The target is a DUF3047 domain-containing protein from Idiomarina, possibly a single domain of it, and the binder is a 126-residue nanobody, numbered sequentially along its chain.

Target sequence: MFARPLVCAFAIFYFPVAASAQTFFPSEIVNWHSRSFSGDSDYQYKKTPCGTPYLEASCKSGNASALFHEQEISISKETTLEWTWRLPEPATNNQDERSKIGDDFNARIYVVVKRGFLNLATRAINYVWTSKEPVGSSWENPFSDQAIMLSVADRGAPVQQWQTIHRYIKADFKRYHGIDVDTIDGIAVMVDCDNEHTPRAFHLRQIRIIP

Starting nanobody: QVQLVESGGGLVQPGGSLRLSCAASGSLASIEMIGWYRQAPGKQRELVAHITSSGKADYADSVKGRFTISRDNAKNTVYLQMNSLKPEDTAVYYCNEVRLLYYGGLTSLDLTGLSWGQGTQVTVSS

Folding the sequences together gives this model.
């Protein structure tokens, strides 16, 4: 019995390059600054069997850290944040995802806008892959009301398949924080296991800022 | 433990001035960042000014241009010169160390473990 070979389909053929996009590749993201909440999550540069680079993010019980890129990036109403991710295993969470104890997610991307005196009015949006909250759910982060959690993938999304998410950054900050922003100040990726103490993982190809 | 004692508050008319003092019982130089906080009735304590050990100062937007913080390490004292006072400046004023907590790229004040003095009342009313 011959194993079915992996289908390495080359996608149909492009249509034009997004001019002026800023792309963060997995080889760069893996070297972003680590920011620990509890121990360290594990971030490794890897390739699929077809040679596609990706970041492997995982954590074990008790560990949570993010990879953070600090850069002031100008945005307009057309500017999108785009990324491609997948889960190698189904997302699970045995606690209320809106609570402190349930604030562990297989995958999140978050965006930071620094504001105010000593950055004390800084705002963030966390784009999360949830196991219980449906896509489109939003809530204040249980540790800081400066951060809004937004489900952009849930348990209905295919496991082990690449999913591409697009977000209009300016519109999201207006909707969820009530502020008009012309810049962002940081982007982070995170897998966290420090509240429910169960292992989690995700894979990430690239992050793009498309003007 | 360095104790910080506030003084210099009082009742003043709008547009008036006050100078607050914060006297330290030990070496003020050992504290990298000191600030003035205020707490109005029913409100949370807020930081309005800070100064580093090197003398670099900064201010909340609500007080910028009206308040000046200064630090005299030789006298173990931090001052807050408050000019052009407004009714919304009415509060109990406290001095303390400024500690920042970084969480997920966010910055907040870490007030855990800080010991607060009695403060000094500032009342601005006509």
């Amino acid at each position: 019995m011959f194993a079915r070979p992996l289908v390495c389909a080359f996608a149909i053929f492009y249509f034009p390059v997004a001019a002026s996009a800023q792309t963060f590749f997995p080889s760069e993201i893996v070297n972003w600054h680590s920011r620990s909440f509890s121990g360290d999550s594990d971030y490794q540069y890897k390739k699929t069997p077809c040679g596609t680079p990706y970041l492997e993010a995982s954590c074990k019980s008790g560990n949570a850290s993010a990879l953070f890129h600090e850069q002031e990036i100008s945005i307009s109403k057309e500017t999108t944040l785009e990324w491609t991710w997948r889960l190698p295993e189904p997302a699970t969470n045995n606690q209320d995802e809106r609570s402190k104890i349930g604030d562990d997610f297989n995958a999140r991307i978050y965006v930071v806008v620094k504001r105010g005196f000593l950055n004390l009015a800084t705002r963030a949006i966390n784009y999360v892959w949830t196991s219980k909250e449906p896509v489109g759910s939003s809530w204040e982060n249980p540790f800081s009301d400066q951060a809004i959690m937004l489900s952009v993938a849930d348990r209905g999304a295919p496991v082990q398949q690449w999913q591409t998410i697009h977000r209009y950054i300016k519109a999201d900050f207006k909707r969820y924080h009530g502020i008009d922003v012309d810049t962002i100040d940081g982007i982070a990726v995170m897998v966290d296991c420090d509240n429910e103490h169960t292992p989690r993982a995700f894979h990430l190809r690239q992050i793009r800022i498309i003007p | 433990q360095v104790q910080l004692v506030e003084s210099g508050g009082g009742l003043v008319q709008p547009g008036g001035s006050l100078r607050l003092s914060c006297a330290a019982s030990g070496s003020l130089a050992s504290i990298e960042m000191i600030g003035w906080y205020r707490q109005a009735p029913g409100k949370q304590r807020e930081l309005v000014a800070h100064i580093t050990s090197s003398g670099k100062a900064d201010y909340a937007d609500s007080v910028k241009g009206r308040f000046t913080i200064s630090r005299d390490n030789a006298k173990n004292t931090v001052y807050l010169q408050m000019n052009s006072l407004k009714p919304e400046d009415t509060a109990v004023y406290y001095c303390n160390e400024v500690r920042l907590l970084y969480y997920g790229g966010l910055t907040s004040l870490d007030l855990t473990g800080l010991s607060w003095g009695q403060g000094t009342q500032v009342t601005v009313s006509s």

The target site combines strand residues, including R35, F37, F68 and Y110, with loops bearing F117 to T122, F143, Q146, D192 and D194. Initially, binder L47, H50, D58 and A60 gather around target F117, while CDR3 reaches across the site. All structures and binding effects described here are computed, and however plausible, none has been measured. Each candidate is built on the best design so far, called the incumbent, and compared with it.

The first candidate, D58E with Y103L, scores about level with the incumbent and is not adopted. The longer acid at CDR2 position 58 still lies against target F117, although binder H50 loses that contact. In CDR3, leucine keeps the tyrosine's packing on target F37 but not on F143, at no evident net cost.

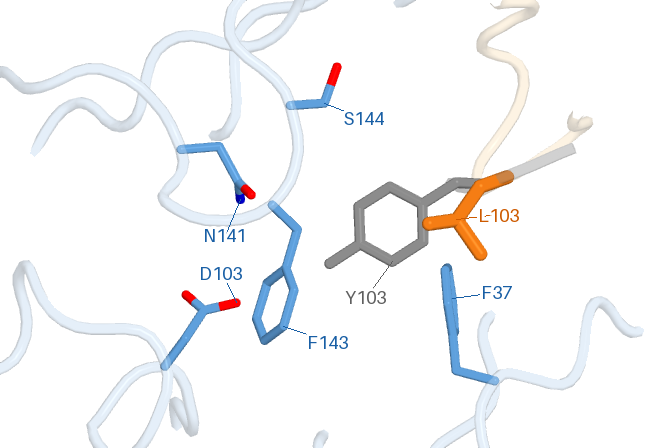
Y103L near target F37 and F143, with the old side chain gray, the new one orange and target residues blue. Each close-up shows one of several predicted models, with close polar atoms joined by dashes; only those that persist from model to model count as bonds in the text.

Combining H50L, Y59E and T107W is predicted to destabilize the complex greatly. No reliable pose emerges, so the new contacts are unknown. Binder H50 packs on target F117 and L118 in the incumbent, Y59 only grazes F117, and T107 rests on target N119, where tryptophan may be too bulky.

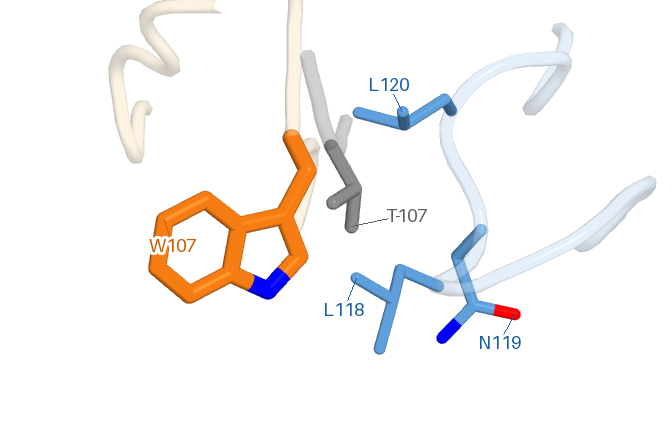
T107W beside target L118, N119 and L120.

Y59I with T107F is also strongly disfavored by the calculation. The binder again lacks a dependable placement, although H50 is intact. A large ring beside target N119 is a plausible shared cause, but position 59 changes in both candidates too.

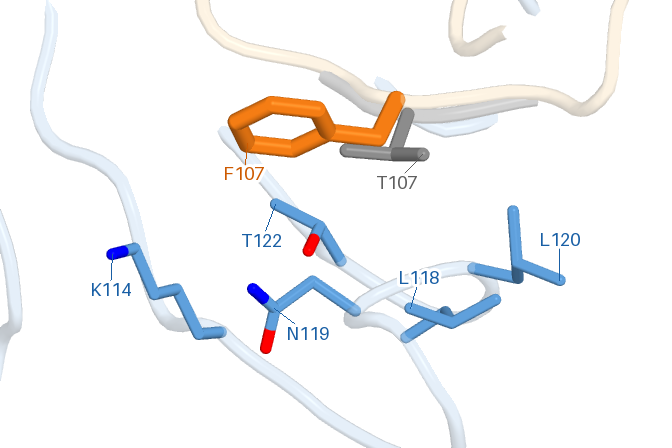
T107F among target L118, N119, L120 and T122.

The CDR3 pair L100H and Y103F scores far below the incumbent. Its pose is uncertain. Phenylalanine retains the ring that meets target F37 and F143, so suspicion falls more on the polar histidine replacing a leucine that packs on target L118.

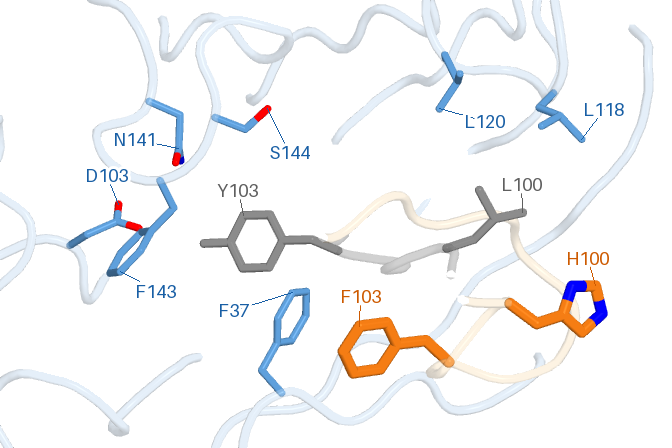
Y103F and L100H, overlaid on the incumbent's pose, near target F37, F143 and L118.

Together, G104R, G105Y and T107P are predicted to improve binding, and this candidate becomes the incumbent. Binder G104 offers only a backbone hydrogen bond to target Y110, whereas arginine packs on target F37 and M190 and forms salt bridges with target D103, D192 and D194. These acids presumably offset the like charge of nearby target R108. Tyrosine turns the glancing contacts of G105 into packing on target R35, F37 and F68. Proline keeps the contact with target N119, adds L120 and T122, and may stiffen the loop. Elsewhere, binder M33 gains packing on target L118 as L100 loses it, and binder Y103 leaves target F37. No single substitution can be credited.

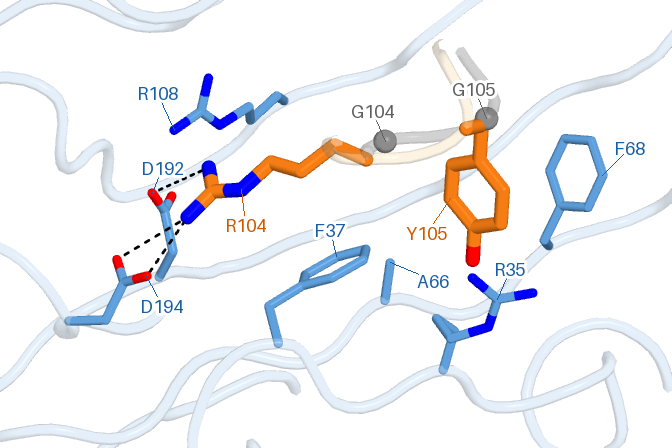
G104R and G105Y with target R35, F37, F68, R108, D192 and D194.

Adding Y59A, L101R and Y102E is predicted to stabilize the complex further, and all three are carried forward. Where binder Y102 only brushes target R35, glutamate forms a salt bridge, the likeliest source of the gain. Binder P107 also acquires a backbone hydrogen bond to target Q146. Position 59 remains marginal to target F117, and neither residue at 101 makes a lasting target contact.

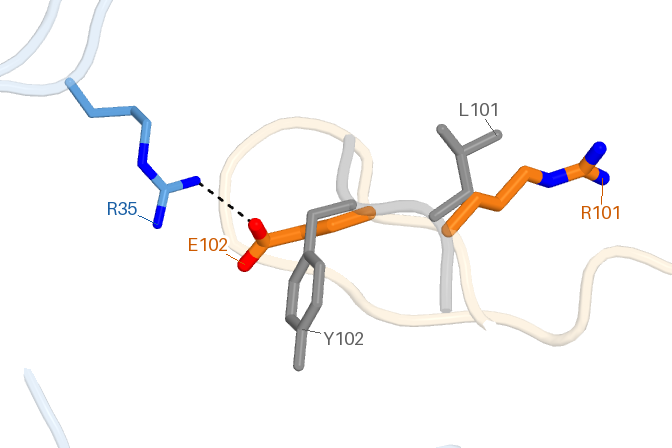
Y102E and L101R with target R35.

The candidate carrying L100F and L106R is expected to be a much weaker binder. It cannot be placed with confidence. In the incumbent, L106 packs on target T122, Q146 and A147, an uncharged patch that may accommodate arginine poorly. Phenylalanine may also crowd position 100, which lightly touches target L118 and L120.

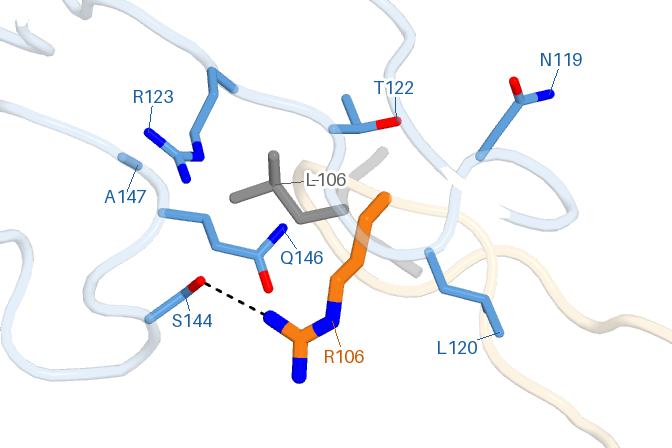
L106R near target T122, R123, Q146 and A147.

R104D with S108F is predicted to impair binding severely. Aspartate packs on target F37 and Y110 and hydrogen-bonds to the latter, but the salt bridges to target D192 and D194 vanish. Placing an acid near these acids probably explains much of the loss. Phenylalanine at 108 merely skims target L120, while binder M33 loses its packing on target L118 and P107 its hydrogen bond to target Q146.

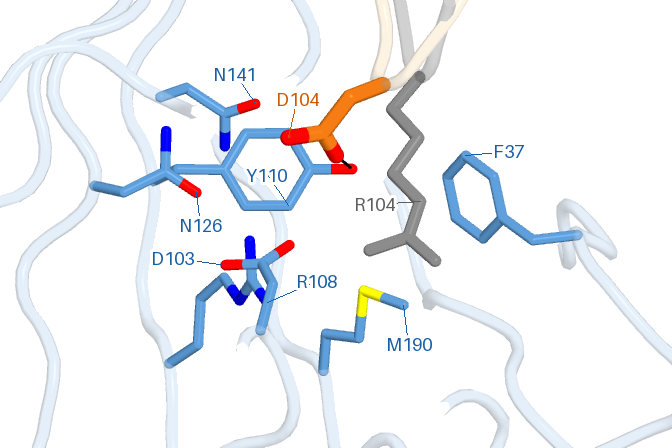
R104D near target F37, D103, R108 and Y110.

The calculation heavily disfavors A59Y, Y103P and Y105R in combination. No trustworthy pose is obtained. Position 59 simply regains its original tyrosine, so the CDR3 changes are likelier causes. Proline removes the ring on target F143 and constrains the backbone, while arginine replaces a ring lying on target R35, F37, A66, F68 and Y110 and could be repelled by R35.

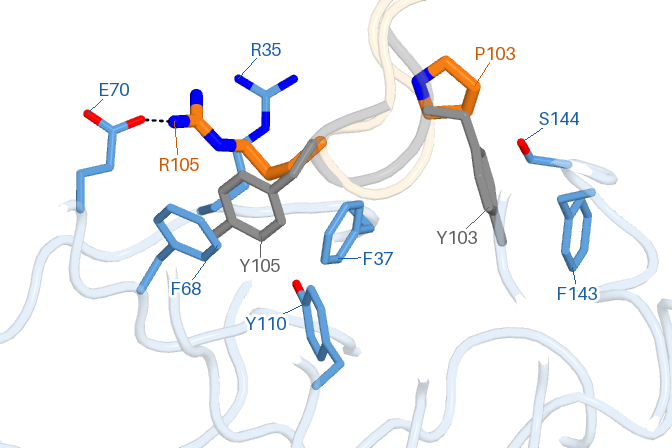
Y105R and Y103P near target R35, F37, F68 and F143.

With A59W, L100G and E102D, the nanobody scores far below the incumbent. Aspartate preserves the salt bridge to target R35, tryptophan hardly meets target F117, and glycine gives up only light contacts with target L118 and L120. These differences do not explain so large a drop, though glycine may loosen CDR3.

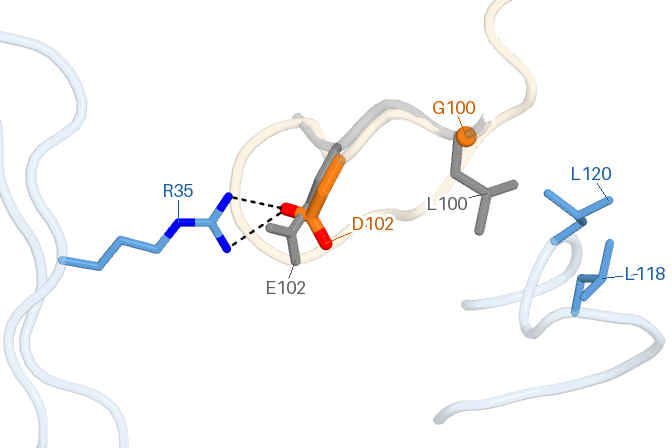
E102D and L100G with target R35, L118 and L120.

L100S paired with L106F is predicted to destabilize the complex markedly. The binding geometry is unresolved. Serine removes hydrophobic bulk beside target L118 and L120, and phenylalanine may not fit leucine's place against target T122, Q146 and A147. Every replacement at 100 so far accompanies a large loss, though never as the sole change.

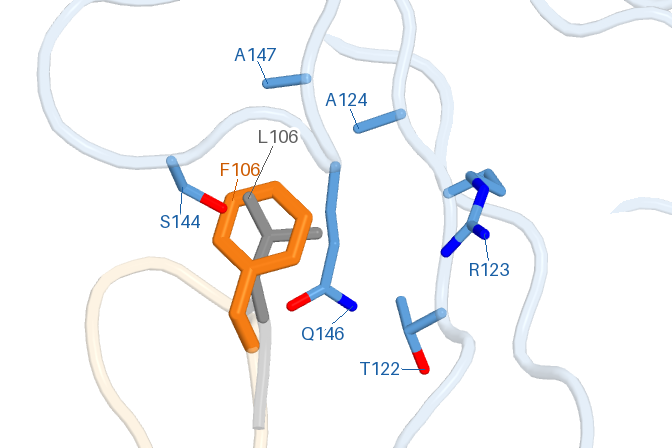
L106F near target T122, Q146 and A147.

Introducing R104H, Y105W and P107Y gives what is expected to be a far weaker binder. Histidine keeps the packing on target F37 and M190 and hydrogen-bonds to target Y110, but forms no salt bridges. Tryptophan leaves target R35 and F37 for a patch including F68, V112 and A188, with a hydrogen bond to target E70. Tyrosine at 107 retains target N119 but loses T122 and the hydrogen bond to Q146. The new interactions, which include a hydrogen bond from binder Y103 to target D103, apparently fail to compensate.

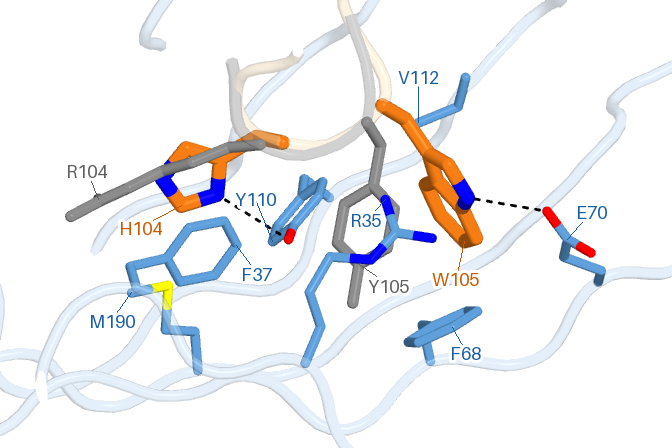
Y105W and R104H near target R35, F37, F68, E70 and Y110.

S108Y with L109N is favored by the calculation and becomes the incumbent. Like serine, tyrosine only grazes target L120 and Q146, and asparagine packs on L120 as leucine does. Binder M33 loses its packing on target L118. The contacts offer no clear reason for the gain.

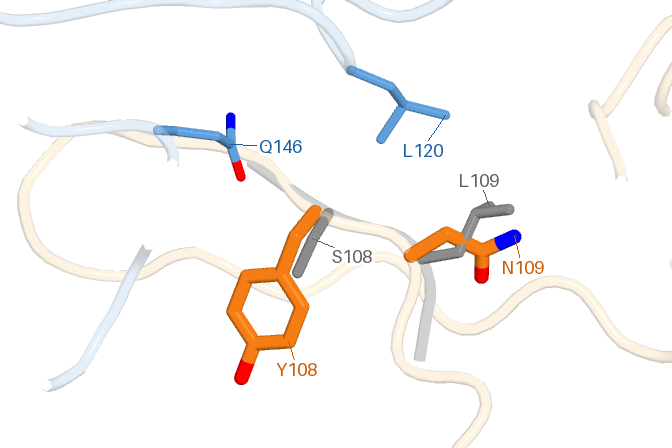
S108Y and L109N beside target L120 and Q146.

Y103I with R104F scores below the incumbent. Isoleucine maintains packing on target F143, and phenylalanine lies against target F37 and F143 but cannot pair with target D192 and D194. As with aspartate and histidine at 104, the lost salt bridges seem to outweigh any added packing.

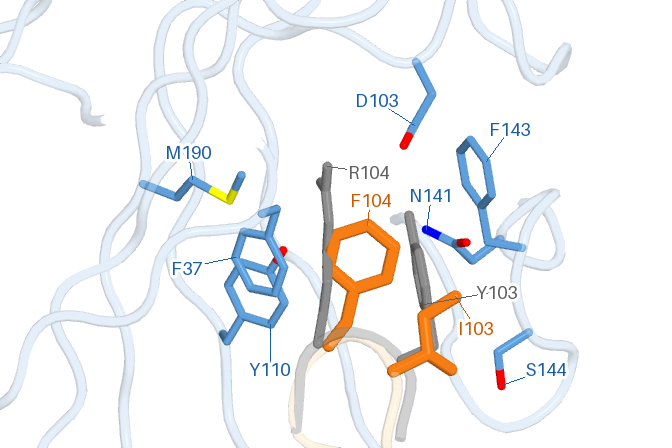
R104F and Y103I near target F37, D103 and F143.

E102Y, Y105L and Y108A together are predicted to impair binding. Restoring tyrosine at 102 removes the salt bridge to target R35, a likely contributor. Leucine at 105 still covers target R35, F37 and F68, exchanging A66 for Y110, and alanine at 108 just reaches target L120. Binder Y103 gains hydrogen bonds to target D103 and N141, but binder L100 loses packing on target L118, and P107 loses its hold on target T122 and Q146.

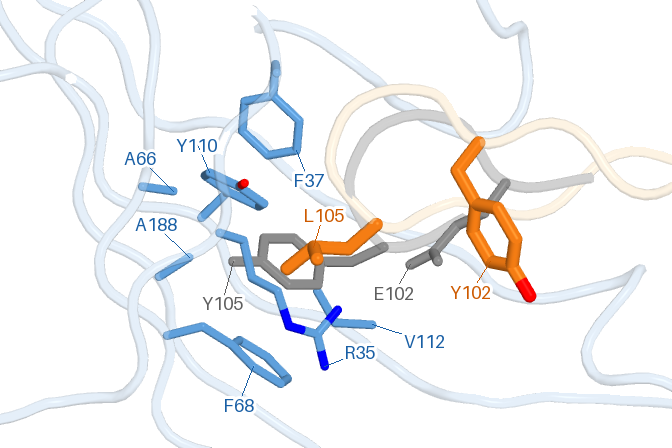
Y105L and E102Y near target R35, F37, A66 and F68.

The best design overall carries Y59A, L101R, Y102E, G104R, G105Y, T107P, S108Y and L109N. It is expected to be a much stronger binder than the starting nanobody, and its interface is modelled with confidence.

Final nanobody: QVQLVESGGGLVQPGGSLRLSCAASGSLASIEMIGWYRQAPGKQRELVAHITSSGKADAADSVKGRFTISRDNAKNTVYLQMNSLKPEDTAVYYCNEVRLREYRYLPYNDLTGLSWGQGTQVTVSS

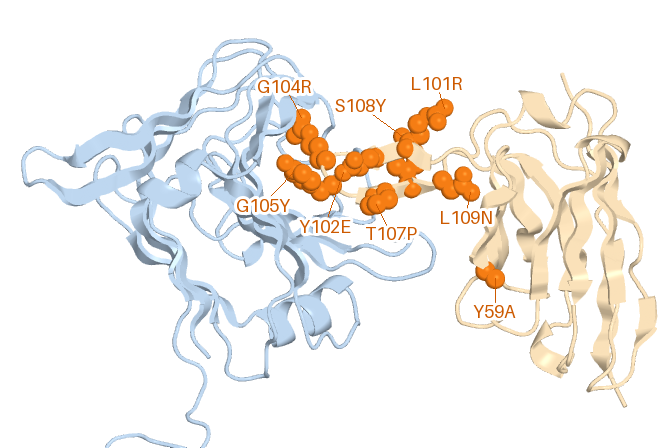
The final complex, with the target pale blue, the binder pale orange and side chains that differ from the start as orange spheres.

Against this target, the predictions favor a CDR3 that pairs complementary charges with close packing: arginine at binder position 104 for target D192 and D194, glutamate at 102 for target R35, and tyrosine at 105 across target R35, F37 and F68. They also favor proline at 107 against target N119 and T122, leucines at 100 and 106, and a hydrophobic side chain at 103 near target F143. Binder L47, H50, D58 and A60 hold target F117 in the final design, while the preference for binder Y108 with N109 remains unexplained. With the caveat that substitutions are tested only in groups, the predictions argue against losing the positive charge at 104, placing aromatic rings at 107, putting arginine at 105, or replacing either leucine.